# Side-chain requirements of a nanobody against a DUF177 protein

The target was a DUF177 domain-containing protein from an Acholeplasmataceae bacterium: MKWSLQQLHKHNGKPFSFSGTFNFEKEIENISDILGISEVEVEGIGRNVFEDDFKFDLHIRATLTLEDARTLEPVLYPLDLEVSEVFSTNPDNADAYFVEKNTIDLRPLVWECILLEKPMRIVKEEVTDN

The starting binder was a 122-residue nanobody, numbered sequentially along its chain: QVQLVESGGGSVQAGGSLRLSCAASGSAILFPARGWYRQAPGKQRELVAAIRLLGITNYADFVKGRFTISRDNAKNTVYLQMNSLKPEDTAVYYCKAKRIRIKGKEDKYAYWGQGTQVTVSS

Computed backbone of the complex, before any changes:
Amino acid sequence: MKWSLQQLHKHNGKPFSFSGTFNFEKEIENISDILGISEVEVEGIGRNVFEDDFKFDLHIRATLTLEDARTLEPVLYPLDLEVSEVFSTNPDNADAYFVEKNTIDLRPLVWECILLEKPMRIVKEEVTDN
Amino acid sequence: QVQLVESGGGSVQAGGSLRLSCAASGSAILFPARGWYRQAPGKQRELVAAIRLLGITNYADFVKGRFTISRDNAKNTVYLQMNSLKPEDTAVYYCKAKRIRIKGKEDKYAYWGQGTQVTVSS
């Protein structure tokens, strides 16, 4: 999920959809409280909103395996995120993700979303039938 | 409840250096995007430098390698090292923090500091 701006402009201002996966298993090796991560599924829609500005709406799904803070046992933590971001070549656009080298790459953004949504501490809850 | 507190401003002669700091308090949340903006009297606020959580940086063209942005996530603080200062760099410098828009999260996605004055004399 990486495009040059030239590739993106070939859509002639029409929305385009995409899907794919990311593997972040290497990235978690340096994060002690993450024991595992599934493949990260991404579905999205991109569109040109102004000049070289592109808006991306993403649906990010993954499952983390985290360490229970009390028992130290593995706990599955599902992530299901709907994210919106604008990419821009204009450095004065403070509200946008800055585009270098005329290339938009979703991988760093997706990883940021996962890191920011991971809880600092997790305890597995028991489910009781009524 | 998030407050951004700038420090490190002041007066310096042309060619000198200053280091600005911006600490985020009132929340344990890290921000995916941090940055510095400046505004001189009678001018619009403009980007100086920005940095993302993973270290990707962006600089305004007028910086021309004179300034370096960095972040310390453990202290929730962003820095601007300003070298080879010019009188044209005289402005109020503001730090900014931005969240990613996630459906169902809080409406406030942008936070600004109160500003710190930088004055560069000839």

The site on the target comprised a helical face from Pro108 to Glu117, a strand around Glu82 to Glu85, and a loop from Pro91 to Glu100. The binder's CDR2 lay against the helix, its CDR3 paired with the strand, and its framework met the loop.

All structures and binding effects described here were computational predictions, not measurements. Each step modified the parent, meaning the best design so far. Swapped residues were always the binder's, and their contact partners the target's.

## 1. L30F

Leu30 in CDR1 grazed the target's Leu116. With L30F, the predicted association deteriorated. No reliable pose emerged, perhaps because a rigid aromatic ring fitted poorly beside the helix.

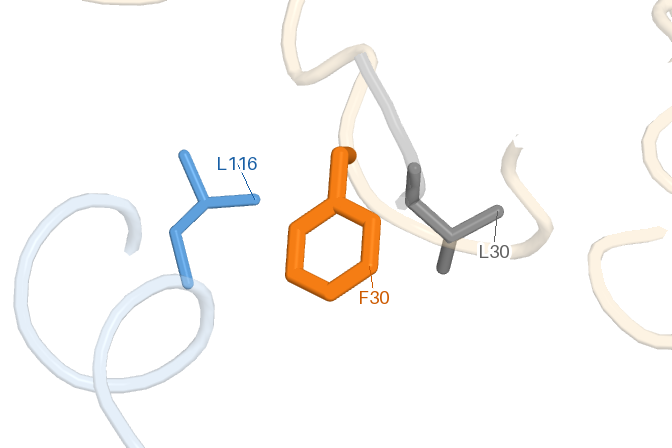
L30F beside target Leu116, with the old side chain gray, the new one orange and target residues blue. These views use one predicted model apiece and draw its polar contacts as dashes; the text goes by what most predictions agree on, which may be fewer bonds.

## 2. N58Y

Asn58 in CDR2 rested on the target's Phe98. Relative to the parent, N58Y was predicted to bind better, and it was carried forward. Tyr58 covered both Pro91 and Phe98, while the binder's Lys98 and Ile100 gained contacts. This nonpolar patch probably suited a ring better than a polar amide.

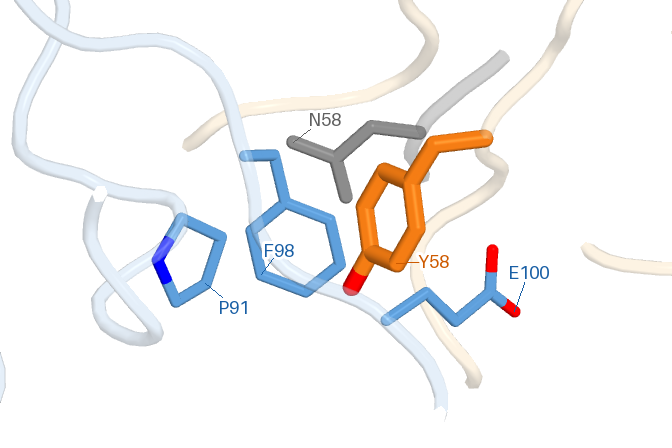
N58Y with target Pro91, Phe98 and Glu100.

## 3. A33T+R52K

Ala33 in CDR1 brushed Tyr97, while Arg52 in CDR2 lay against it and formed a salt bridge with Glu112. In the model, A33T+R52K rendered the binder far less sticky, with no dependable pose. Lysine kept the charge but lacked arginine's flat guanidinium group, which may have mattered, although crowding by threonine was also possible.

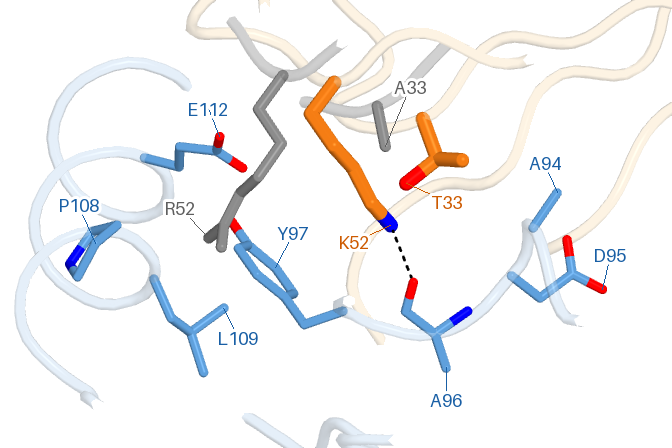
A33T+R52K with target residues including Tyr97 and Glu112.

## 4. R101Q

Arg101 in CDR3 lay along Ser84 and Glu85, making backbone hydrogen bonds to both. With R101Q, the computed association weakened. Gln101 kept the same contacts, so these did not explain the result. Losing a positive charge near an acidic surface may have contributed.

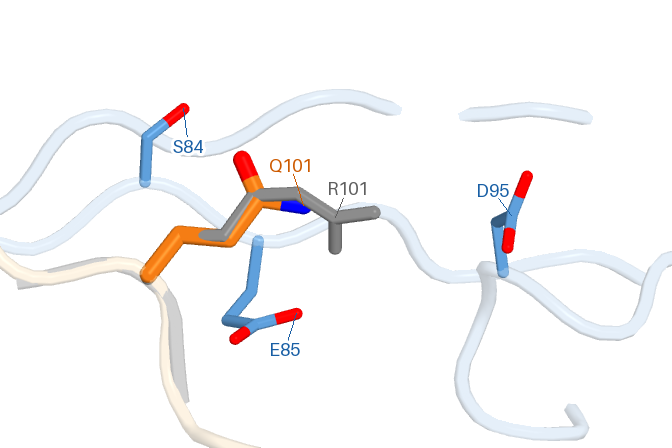
R101Q with target Ser84, Glu85 and Asp95.

## 5. L54K

Leu54 in CDR2 leaned on Trp111 and Glu112. Compared with the parent, L54K was expected to bind far worse. Lys54 retained Trp111 and formed a salt bridge with Glu27, but left Glu112, and the binder's Tyr37 lost Ala94. New salt bridges apparently could not replace leucine's compact hydrophobic fit against the helix.

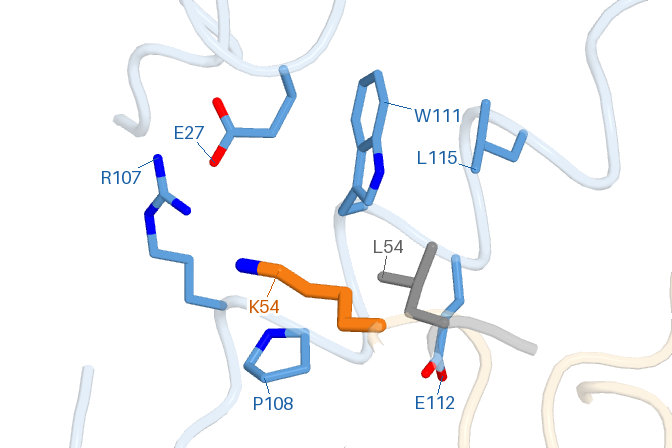
L54K with target residues including Glu27, Trp111 and Glu112.

## 6. R34M+Y58N

Arg34 in CDR1 had no lasting partner, whereas Tyr58 covered Pro91 and Phe98. R34M+Y58N left the modelled binder less sticky. Met34 also found no partner, Asn58 touched only Phe98, and the other contacts gained in step 2 disappeared. Since that step had isolated position 58, the return to asparagine was the likelier cause.

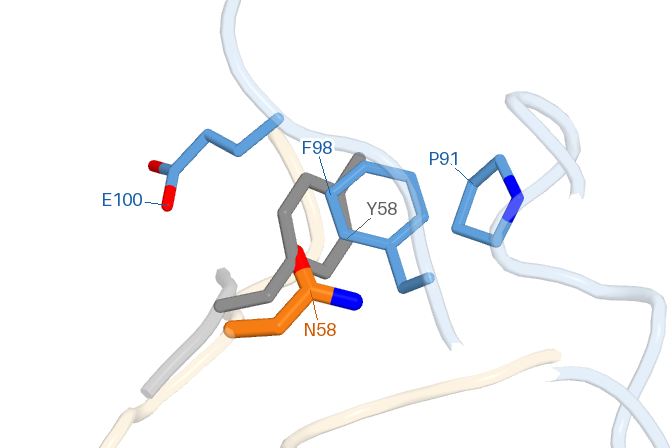
Y58N with target Pro91, Phe98 and Glu100.

## 7. I100L+K105R

In CDR3, Ile100 nestled among Val83, Leu109, Glu112, Cys113 and Leu116, and Lys105 formed a salt bridge with Glu117. With I100L+K105R, the predicted association improved, and this design became the parent. Leu100 touched only Cys113 and Leu116, Arg105 kept the bridge, and the binder's Tyr58 reached Glu100. Either leucine's shape or arginine's broader charged group could have helped.

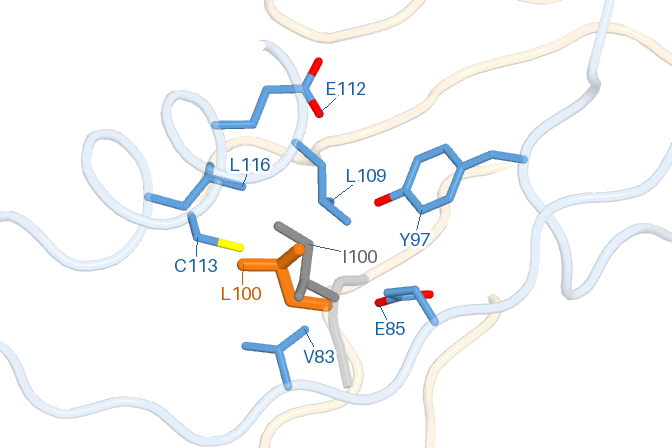
I100L with target residues including Val83, Leu109, Cys113 and Leu116.

## 8. L54R+L100S

Leu54 now lay on Pro108, Trp111 and Glu112, and Leu100 on Cys113 and Leu116. Against the parent, L54R+L100S was computed to bind far worse, and no trustworthy pose was found. Exchanging two hydrophobic anchors for polar residues plausibly loosened the hold on the helix.

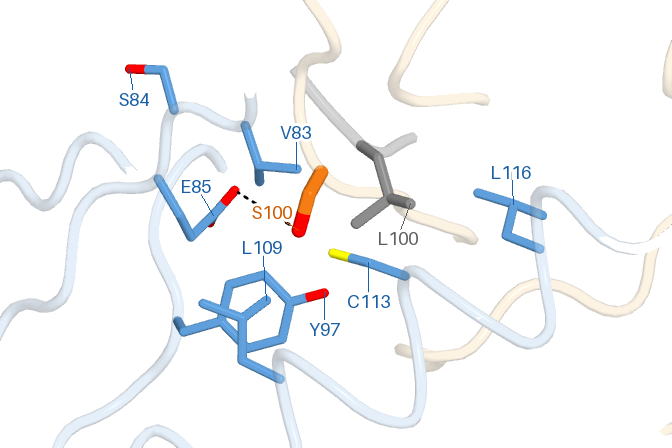
L100S with target residues including Cys113 and Leu116.

## 9. P32R+R52V+L54F

Pro32 in CDR1 touched Leu116, Arg52 engaged Tyr97 and Glu112, and Leu54 covered Pro108, Trp111 and Glu112. In the prediction, P32R+R52V+L54F made the binder much less sticky, leaving its placement uncertain. Valine could not supply the salt bridge to Glu112, and the two larger side chains may have crowded the helix.

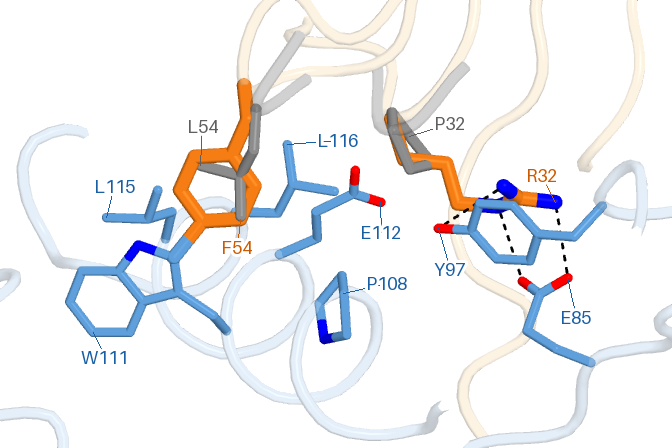
P32R and L54F with target residues including Trp111, Glu112 and Leu116.

## 10. L30I+K103R+R105K

Leu30 grazed Leu116. In CDR3, Lys103 held Glu82 through both backbone and charge, and Arg105 paired with Glu117. With L30I+K103R+R105K, the modelled association declined. Ile30 settled against Leu116 and both salt bridges survived, so the contacts offered no explanation.

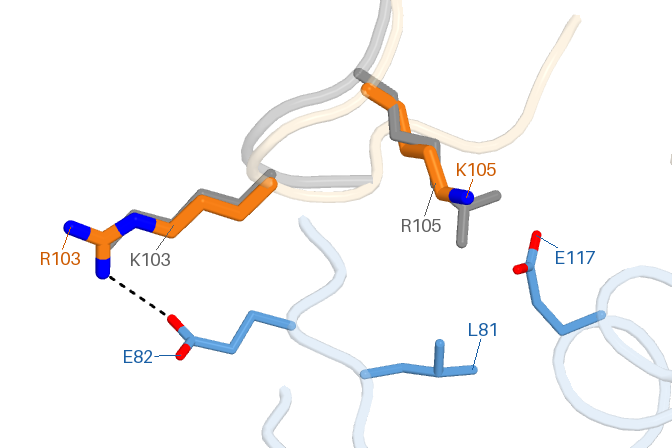
K103R+R105K with target Leu81, Glu82 and Glu117.

## 11. L30R+L53Y

Leu30 skimmed Leu116, and Leu53 in CDR2 lay across Glu112, Leu115 and Leu116. Relative to the parent, L30R+L53Y was predicted to bind about the same, and it was not retained. Arg30 hydrogen-bonded to the backbone of Leu115 and Lys118 and rested on Leu116 and Met120, while Tyr53 kept leucine's partners. Both swaps may have been neutral, or a gain may have offset a cost.

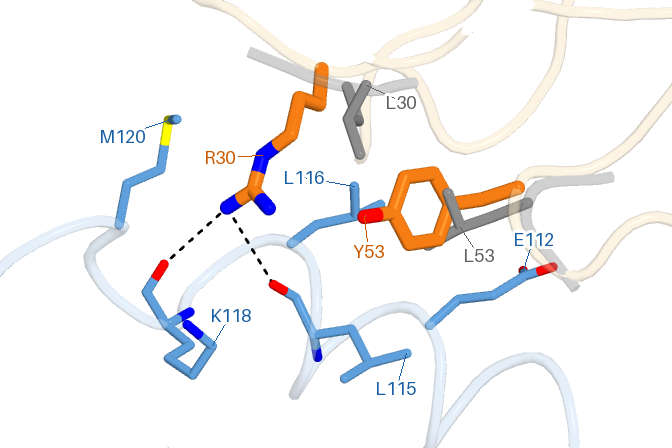
L30R+L53Y with target Glu112, Leu115, Leu116, Lys118 and Met120.

## 12. R52L+L100Q

Arg52 engaged Tyr97 and Glu112, while Leu100 sat on Cys113 and Leu116. R52L+L100Q rendered the binder far less sticky in the calculation, which gave no convincing pose. Removing the charge beside a glutamate and placing an amide on a hydrophobic patch were both plausible causes.

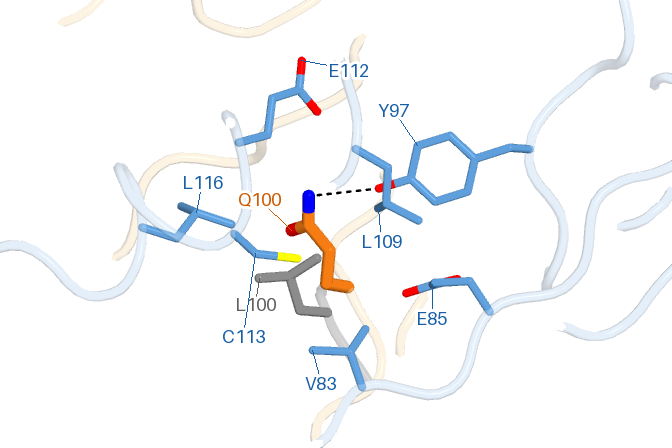
L100Q with target residues including Cys113 and Leu116.

## 13. F31M+K96Y+L100Y

Phe31 in CDR1 brushed Leu116, Lys96 in CDR3 hydrogen-bonded to the Ala94 backbone, and Leu100 touched Cys113 and Leu116. With F31M+K96Y+L100Y, the predicted association deteriorated sharply. Met31 and Tyr96 had no stable partners. Tyr100 spread from Glu85 to Leu116 and hydrogen-bonded to Glu112, but the binder's Lys98 lost its salt bridge with Glu85. The ring may have displaced its neighbours, although losing Lys96 could also have mattered.

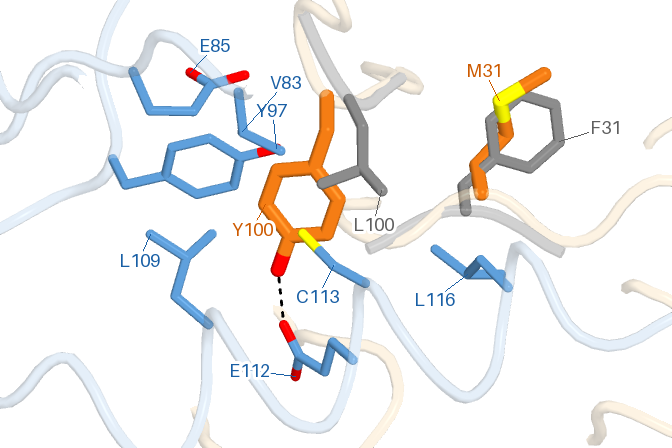
F31M and L100Y with target residues including Glu85, Glu112 and Leu116.

## 14. F31P+L53K+L100M

Phe31, Leu53 and Leu100 all met Leu116, the first only lightly. Compared with the parent, F31P+L53K+L100M was expected to bind much worse, and the pose was unresolved. Lysine brought charge to a largely nonpolar patch, proline may have distorted CDR1, and methionine was more flexible than leucine. Their effects could not be separated.

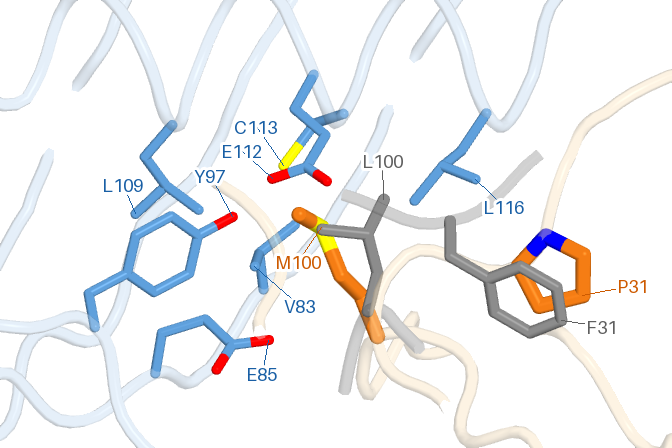
F31P and L100M with target residues including Cys113 and Leu116.

## 15. F31L+I56Y+L100T

Phe31 grazed Leu116, Ile56 in CDR2 rested on Pro108, and Leu100 lay on Cys113 and Leu116. In the model, F31L+I56Y+L100T made the binder far less sticky. Tyr56 gained a hydrogen bond to Asp105 and Thr100 one to Tyr97. However, positions 31 and 100 both lost Leu116, and the binder's Leu53 came away from Leu115 and Leu116. Uncovering these leucines probably outweighed the polar gains.

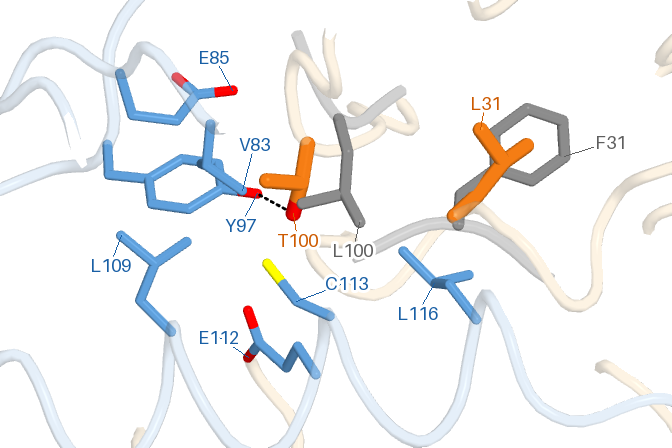
F31L and L100T with target residues including Tyr97, Cys113 and Leu116.

## 16. L30R+P32A+Y58A

Leu30 brushed Leu116, Pro32 pressed against it, and Tyr58 covered Pro91, Phe98 and Glu100. With L30R+P32A+Y58A, the predicted association improved, and all three swaps were kept. Arg30 hydrogen-bonded to the backbone of Leu115, Leu116 and Lys118 and lay on Leu116 and Met120. Ala32 only grazed Tyr97 and Leu116. Ala58 retained Phe98, which the binder's Leu47 now also reached.

Arginine may have capped the exposed carbonyls at the helix end, with the alanines allowing closer seating. Because L30R had brought no net gain alongside L53Y, it could not be credited alone.

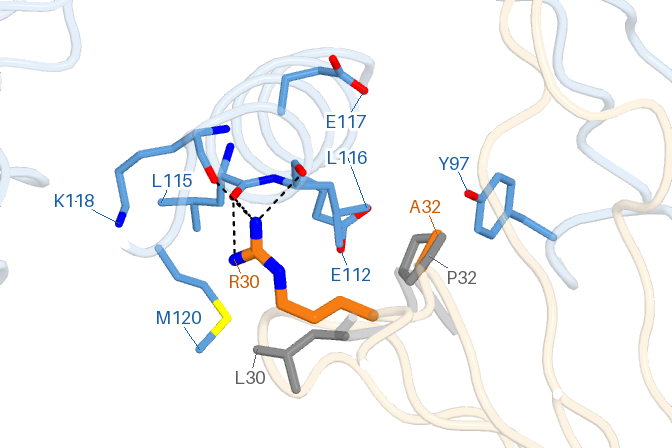
L30R and P32A with target residues including Leu115, Leu116, Lys118 and Met120.

## What the target wanted from a binder

The best design came from step 16 and differed from the start by L30R+P32A+N58A+I100L+K105R. It was predicted to bind far better, with a confidently modelled interface: QVQLVESGGGSVQAGGSLRLSCAASGSAIRFAARGWYRQAPGKQRELVAAIRLLGITAYADFVKGRFTISRDNAKNTVYLQMNSLKPEDTAVYYCKAKRLRIKGREDKYAYWGQGTQVTVSS

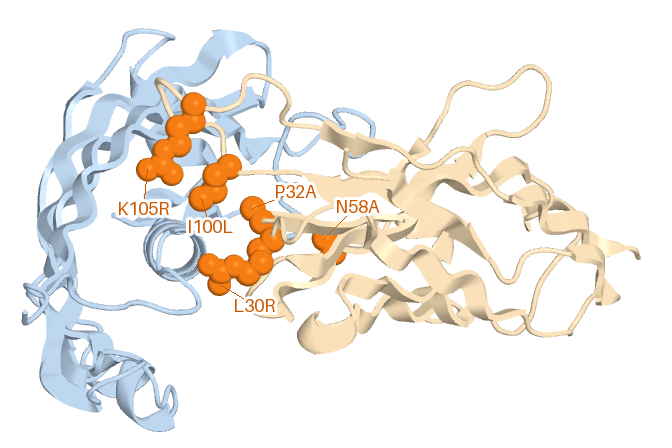
The final complex, with the target pale blue, the binder pale orange and side chains differing from the start as orange spheres.

The predictions favored aliphatic cover for the target's helix, supplied by the binder's Leu53, Leu54, Ile56 and Leu100, with Arg30 at the helix end. Position 58 accepted tyrosine or, alongside other swaps, alanine against the target's Phe98.

Around this core, they favored positive side chains facing the target's acids: Arg52 with Glu112, Lys98 with Glu85, Arg101 with Asp95, Lys103 with Glu82 and Arg105 with Glu117. CDR3 backbone pairing and the binder's Lys96 secured the target's strand and loop.

The clearest swaps to avoid were lysine at 54, phenylalanine at 30 and glutamine at 101. Every design that replaced Arg52, or put anything but leucine or isoleucine at 100, also fared far worse in the predictions, although always with accompanying swaps. Extra polar contacts did not appear to repay lost hydrophobic packing on the helix.